Q: What surface of the target does the binder cover?

A: The binder, a nanobody, covers a patch of strands and neighbouring loops on a DUF3168 domain-containing protein from Sphingomonadaceae. All structures and outcomes here come from computation, not experiment.

Q: These are the sequences, each numbered sequentially rather than by an antibody scheme.

Target: MIAQAPIVARLLAAGFNHAEGVLEFAGLSEAPRVSPALFVVPERESAGANTLGAGAVDQKITEIFNVVVVVRTERRPGAVNEALGEAIGAVETALAGWMHPDASSHCQIAGGRLLSTDGQRVAWAMSFSVSRHFRKVSQ

Starting binder: EVQLVESGGGLVQTGDSLRLSCAASGSIYALLDRAWFRQAPGKQRELVARVNLFGSTKYADFAKVRFTISRDTAKQTVYLQMSSLRPEDTAVYYCAVIDGDTYYWGQGTQVTVSS

Predicted starting complex, target first:
């Protein structure tokens, strides 16, 4: 899978005060109080067909990762939606069309969805797609 | 698509403990609200426990003291720790992923508690 550190660095450079890569999302009861807070989470890889024969391999690997956007709830109606929409737009601007150093394609928006809400927070997942190639010649 | 695989069910005696596990395919579905339900013969399926991404839990009254739901997001797995089991806990236990109004169900795992 592609490295999380360049994604995190890109988000921090875009002006977010908190972004981190996680392989484990053990709950947010101890998470930072910064809002918005961003978490880069791998989702999956899928491989295209091998385009070579005779034991040689060239496969396009499509990788999906998520940026989980966590926003604190506010007393004022609609304030959560405004804060969430602003954060989503900033993540889109930072990542859509960006070339990850491990990728062979530009980062593309793959979707978004509500993950969870409670009395204090909203979590939204923004899905992104990148491609890379795995190549190995038979010797 | 989401696939849910339960494990850990079986036959145990009154007073025993048992840990159920449920792995979800696809990490995004593993981040949604996760739950355990159960269905005893001749009864409706009922919530046992639910946990959200933030670690907030909800338990049925019968489960509040004896059962603990937990999740390991990195393994895409939710657990139900059951202790002090009783014959009335005998049921098929189903894990679920809750996506708004949509429920994704596993096939269920049988738990049988003998006296």
């Amino acid at each position: 899978m592609i490295a999380q550190a360049p994604i995190v660095a890109r988000l921090l450079a875009a002006g977010f005060n908190h972004a981190e890569g996680v392989l484990e999302f053990a709950g947010l009861s101890e998470a930072p109080r910064v809002s918005p807070a961003l978490f880069v989470v791998p989702e999956r890889e899928s491989a295209g067909a091998n385009t070579l024969g005779a034991g040689a391999v060239d496969q396009k690997i499509t990788e999906i990762f998520n940026v989980v956007v966590v926003v604190r709830t506010e007393r004022r109606p609609g304030a959560v939606n405004e804060a969430l929409g602003e954060a989503i737009g900033a993540v889109e601007t930072a990542l859509a069309g960006w070339m990850h150093p491990d990728a062979s394609s530009h980062c593309q928006i793959a979707g978004g969805r509500l993950l969870s809400t409670d009395g204090q927070r909203v979590a939204w997942a923004m899905s992104f797609s990148v491609s890379r190639h795995f190549r190995k010649v038979s010797q | 698509e989401v696939q849910l695989v339960e494990s850990g069910g079986g036959l145990v005696q009154t007073g025993d403990s048992l840990r159920l596990s449920c792995a979800a395919s696809g990490s995004i579905y593993a981040l949604l609200d996760r739950a355990w339900f159960r269905q005893a013969p001749g009864k409706q399926r009922e919530l046992v426990a639910r946990v959200n991404l933030f670690g907030s839990t909800k338990y049925a009254d019968f489960a509040k003291v004896r059962f603990t739901i937990s999740r390991d997001t990195a393994k895409q797995t939710v657990y139900l720790q059951m202790s002090s089991l009783r014959p009335e806990d005998t049921a098929v236990y189903y894990c679920a992923v809750i996506d708004g109004d949509t429920y994704y169900w596993g096939q269920g795992t049988q738990v049988t508690v003998s006296s």

Each step mutates the incumbent, the best design so far. Do Ile28→Leu, Leu32→Phe and Tyr103→Val give stronger binding, weaker binding or no change?

A: Weaker, as predicted. In CDR1, Ile28 packs on target Glu43 and Leu115, and Leu32 on Leu115; CDR3's Tyr103 has no steady contact. The variant has no reliable pose, and no single mutation can be blamed.

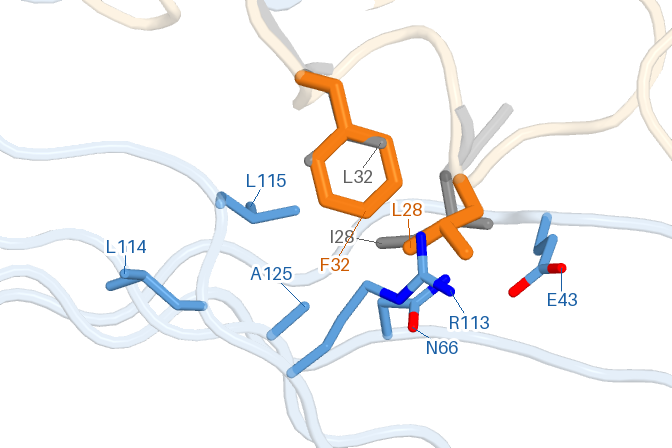
Ile28→Leu and Leu32→Phe overlaid on the earlier pose, old side chains gray and new orange, with target residues including Glu43 and Leu115 blue. Each close-up shows one of several predicted models, with close polar atoms joined by dashes; some don't hold up in repeat predictions, and the text doesn't count them.

Q: Does Asp99→Trp make a better or worse binder?

A: A worse one, computationally. This CDR3 residue trades its salt bridge with target Arg113 for a backbone hydrogen bond to it and packing on Arg113 and Leu115. The charge pair seems worth more.

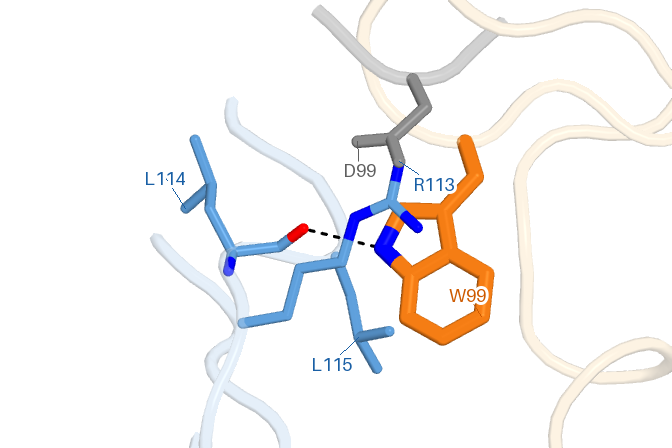
Asp99→Trp with target Arg113 and Leu115.

Q: Is Leu32→Tyr expected to enhance or reduce affinity?

A: It is expected to reduce it greatly. Leucine rests on target Leu115, whereas tyrosine yields no dependable pose. Its size or hydroxyl may suit that greasy contact poorly.

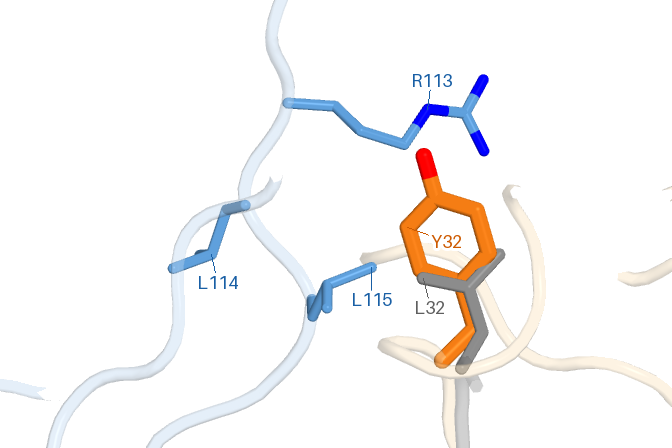
Leu32→Tyr overlaid on the earlier pose by target Arg113 and Leu115.

Q: Ser27→Arg, Leu32→Val and Asp99→Arg: stronger, weaker or unchanged?

A: Much weaker in the prediction, with docking uncertain. Ser27 in CDR1 loses the side chain that hydrogen-bonds to the backbone of target Pro42 and Glu43, and position 32 shrinks. Arg99 could repel target Arg113, though that effect isn't isolated.

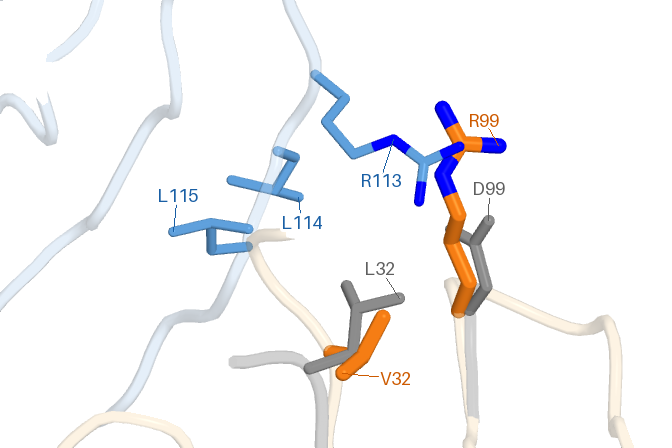
Asp99→Arg and Leu32→Val overlaid on the earlier pose by target Arg113 and Leu115.

Q: Better or worse with Asp33→Asn, Asn52→Ser and Asp99→Tyr?

A: Predicted to be far worse, without a trustworthy pose. CDR1's Asp33 hydrogen-bonds to target Ser116, while CDR2's Asn52 only grazes that stretch. Removing two acids, including Arg113's partner, may contribute.

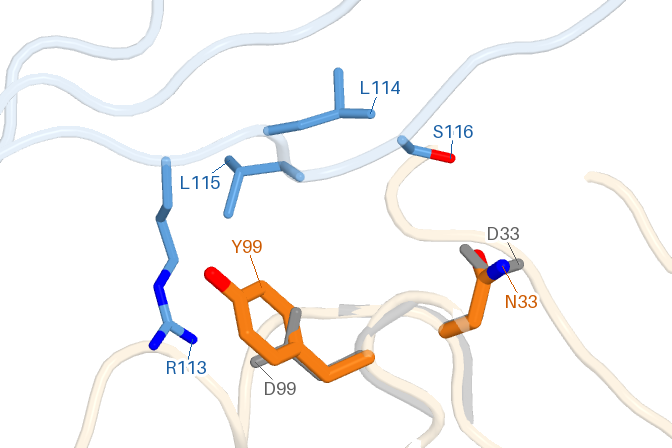
Asp99→Tyr and Asp33→Asn overlaid on the earlier pose by target Arg113 and Ser116.

Q: Should Phe54→His raise or lower affinity?

A: It should lower it sharply, by computation. Phe54 in CDR2 nestles against target Leu28, Ser116 through Asp118, and Arg121 through Ala123. Histidine gives no convincing pose, suggesting that a smaller, polar ring fills this niche badly.

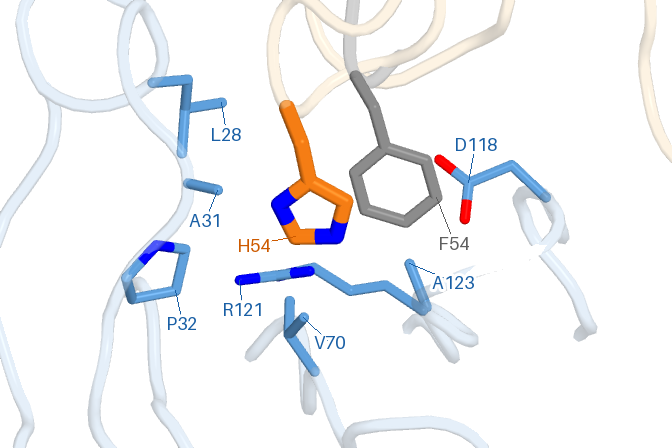
Phe54→His with target Leu28, Val70, Asp118 and Arg121.

Q: Where does Leu32→Trp fall: stronger, weaker or the same?

A: Much weaker, as modelled. Leucine's packing on target Leu115 gives way to an uncertain pose, perhaps because the double ring is too bulky.

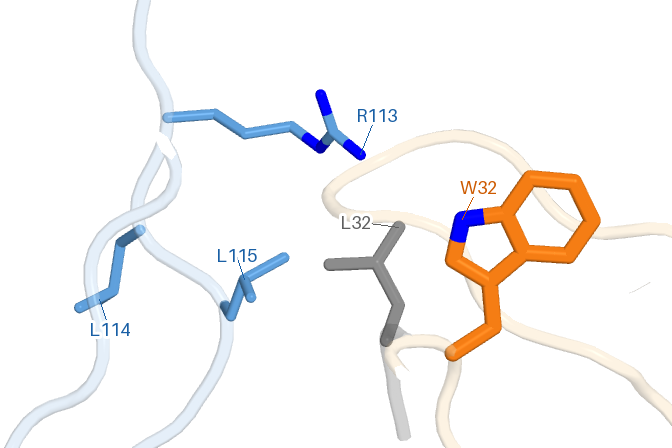
Leu32→Trp with target Arg113 and Leu115.

Q: Do Tyr29→Trp, Phe54→Tyr and Gly55→Asn improve or worsen the binder?

A: They worsen it greatly in the prediction, leaving no reliable pose. Tyr29 in CDR1 only brushes target Arg113, and Gly55 in CDR2 has no steady contact. A hydroxyl in Phe54's niche is a suspect, but the effects can't be separated.

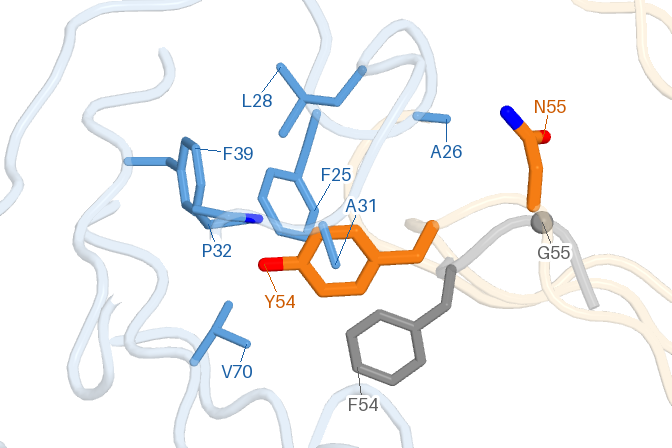
Phe54→Tyr and Gly55→Asn with target Phe25, Leu28 and Val70.

Q: Is Ser56→Asn expected to enhance or reduce affinity?

A: Expected to enhance it. This CDR2 position goes from no steady contact to a hydrogen bond with target Asp118, plausibly because the amide reaches farther. Binder Ser27 loses its bond to the Glu43 backbone. The variant becomes the incumbent.

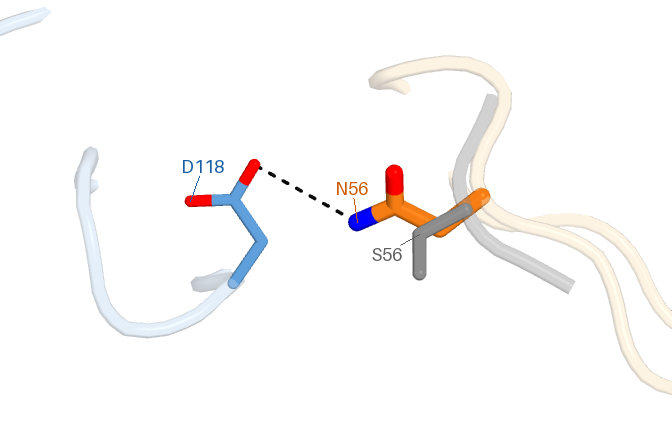
Ser56→Asn with target Asp118.

Q: Ser27→Gly: stronger, weaker or no change?

A: Predicted stronger, and it is kept. Both residues merely skim target Glu43. Binder Leu32 gains packing on Arg113 while Ile28 leaves Leu115, but these shifts don't clearly explain the gain.

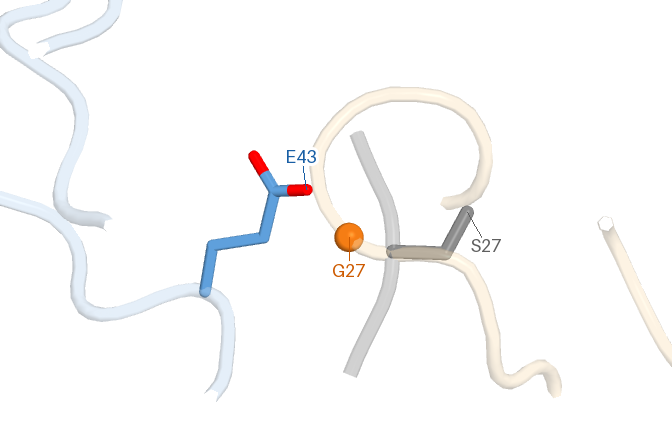
Ser27→Gly with target Glu43.

Q: Is the binder better or worse with Ile28→His, Asp33→Asn and Leu53→Lys?

A: Far worse by prediction, with no settled pose. Ile28 now packs on target Asn66 and Arg113, and Asp33 hardly touches anything. CDR2's Leu53 lies on target Phe25, Leu28 and Leu115, where a charge is plausibly unwelcome, though all three mutations remain suspects.

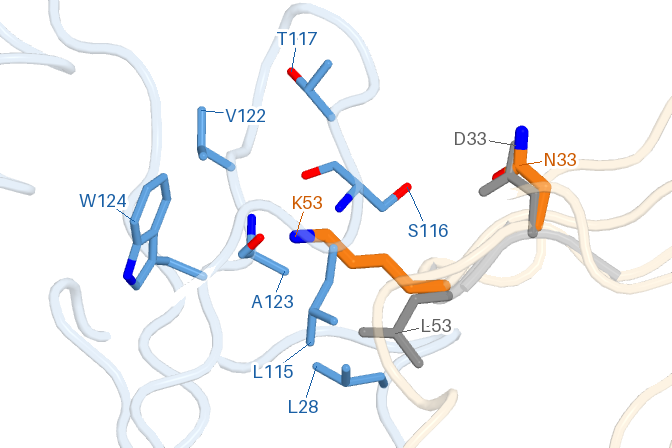
Leu53→Lys and Asp33→Asn overlaid on the earlier pose by target Leu28, Leu115 and Ser116.

Q: Would Tyr29→His, Asp33→Phe and Phe54→Gln raise or lower affinity?

A: They are expected to lower it greatly, and the pose is unresolved. Tyr29 and Asp33 make only glancing contacts. Losing Phe54's ring against target Arg121 and Val122 is a likely factor, consistent with the histidine result.

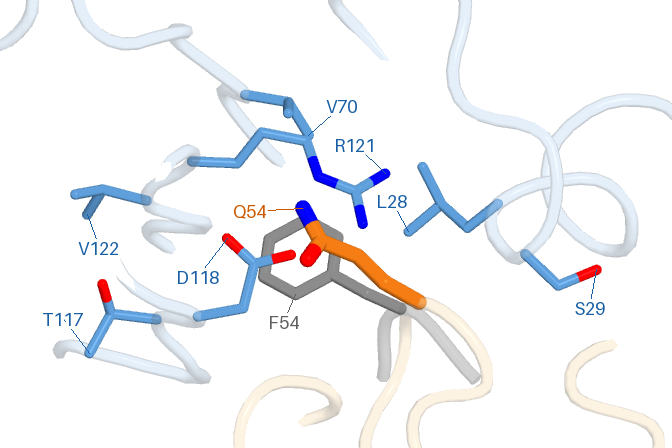
Phe54→Gln overlaid on the earlier pose by target Asp118, Arg121 and Val122.

Q: Leu53→Asn: stronger, weaker or unchanged?

A: Much weaker, as computed. Asparagine keeps packing on target Leu28 and adds hydrogen bonds to its backbone and to Ser116, but leaves Phe25 and Leu115. Neighbouring contacts shuffle too. The new bonds apparently can't repay the lost hydrophobic packing.

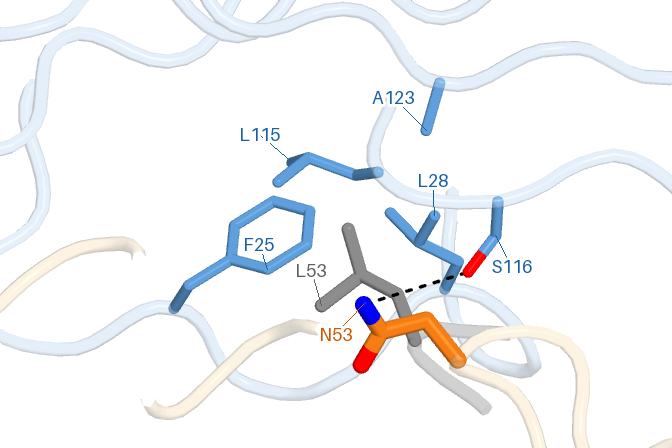
Leu53→Asn with target Phe25, Leu28, Leu115 and Ser116.

Q: Do Gly27→Ser, Ile28→Phe and Leu32→Phe make a better or worse binder?

A: A better one in the prediction, so all three carry forward. Phe28 keeps target Asn66 and Arg113 and adds Val41, Glu43 and Ala125. Phe32 retains Arg113 and Leu115, and Ser27 grazes Val22, Val41 and Pro42. Binder Leu31 gains Val41, while Leu53 loses Leu115. Broader coverage by Phe28 may help, but credit is shared; Phe32 also appeared in the weaker first step.

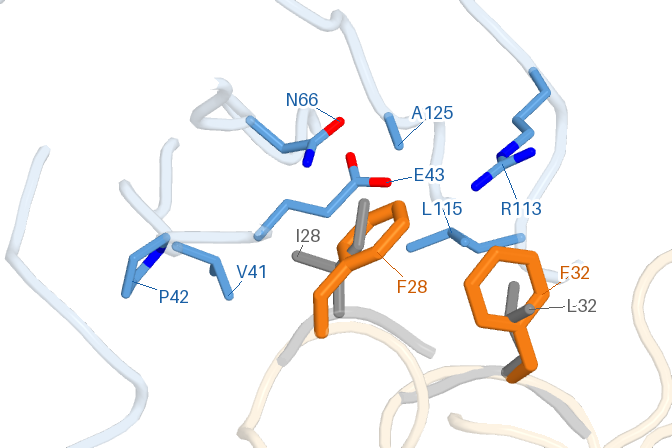
Ile28→Phe and Leu32→Phe by target Val41, Arg113 and Leu115, with the old binder overlaid on the new pose.

Q: Are Phe28→Trp, Asp99→Glu and Tyr103→Asp expected to enhance or reduce affinity?

A: Expected to enhance it, making a new incumbent. Trp28 holds the same target residues as Phe28 except Arg113. Glu99 keeps the Arg113 salt bridge and adds packing and a backbone hydrogen bond, perhaps through its extra length. Ser27 settles on target Val22, and position 103 still has no steady contact. Individual contributions are unknown.

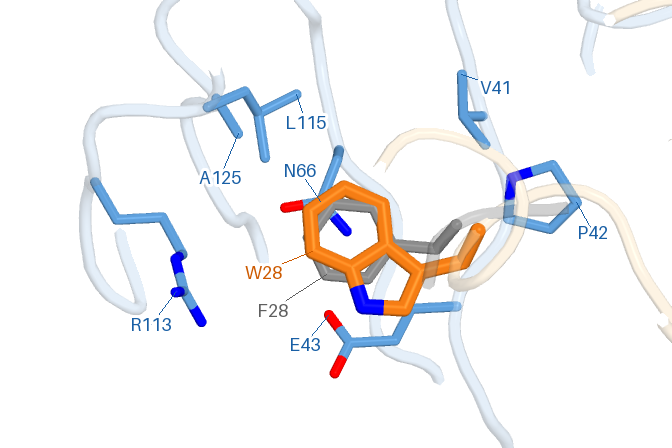
Phe28→Trp with target Val41, Glu43, Asn66 and Ala125.

Q: Leu31→Asn, Phe32→Tyr and Asn52→Asp: stronger, weaker or the same?

A: Predicted to be much weaker, with no credible pose. CDR1's Leu31 packs on target Phe25 and Val41, Phe32 on Arg113 and Leu115, and Asn52 scarcely reaches Ser116 and Thr117. Added polarity at the packing positions may be responsible, echoing Leu32→Tyr alone.

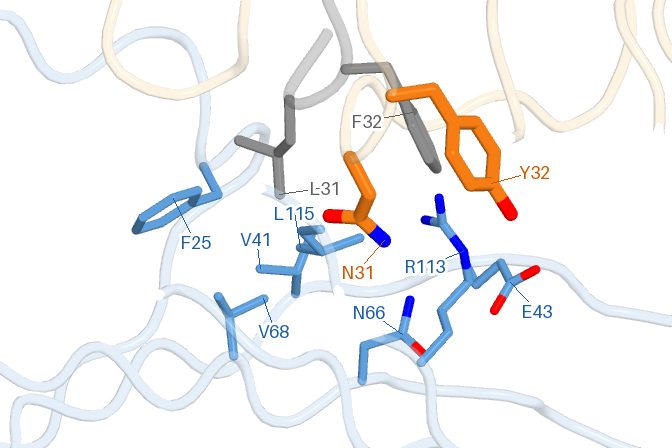
Leu31→Asn and Phe32→Tyr with target Phe25, Val41, Arg113 and Leu115.

Q: Which design is best overall?

A: The incumbent carrying Ile28→Trp, Leu32→Phe, Ser56→Asn, Asp99→Glu and Tyr103→Asp, with Ser27 restored. It is predicted to bind far better than the start, with a confidently modelled interface.

Final binder: EVQLVESGGGLVQTGDSLRLSCAASGSWYALFDRAWFRQAPGKQRELVARVNLFGNTKYADFAKVRFTISRDTAKQTVYLQMSSLRPEDTAVYYCAVIEGDTDYWGQGTQVTVSS

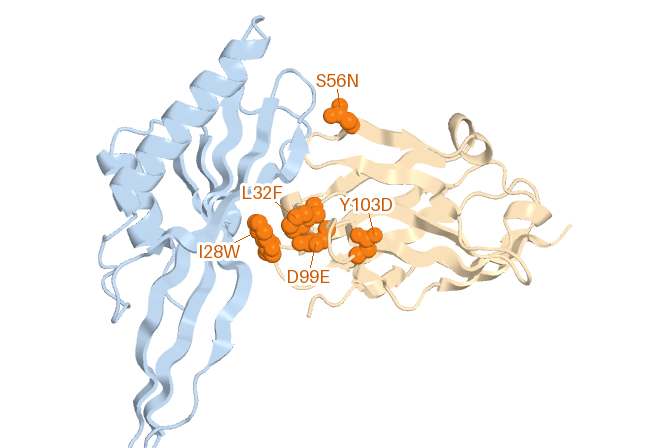
The final complex, target pale blue and binder pale orange, with side chains that differ from the start as orange spheres.

Q: What does this target want from a binder?

A: The predictions favor hydrophobic packing beside a charge pair. On the binder, that means Phe54 in the niche by target Leu28, Val70 and Ser116 to Ala123, with Leu53 alongside and Leu31 on Phe25 and Val41. They favor an acid at 99 facing Arg113, and an aromatic at 28 across Val41, Glu43, Asn66 and Ala125, although that ring only appears with other mutations. Position 32 accepts leucine or, in the later setting, phenylalanine against Leu115. Asn56 helps when introduced, though its Asp118 bond is not among the final contacts.

They disfavor tyrosine or tryptophan at 32, polar replacements at 53 and 54, and giving up the negative charge at 99.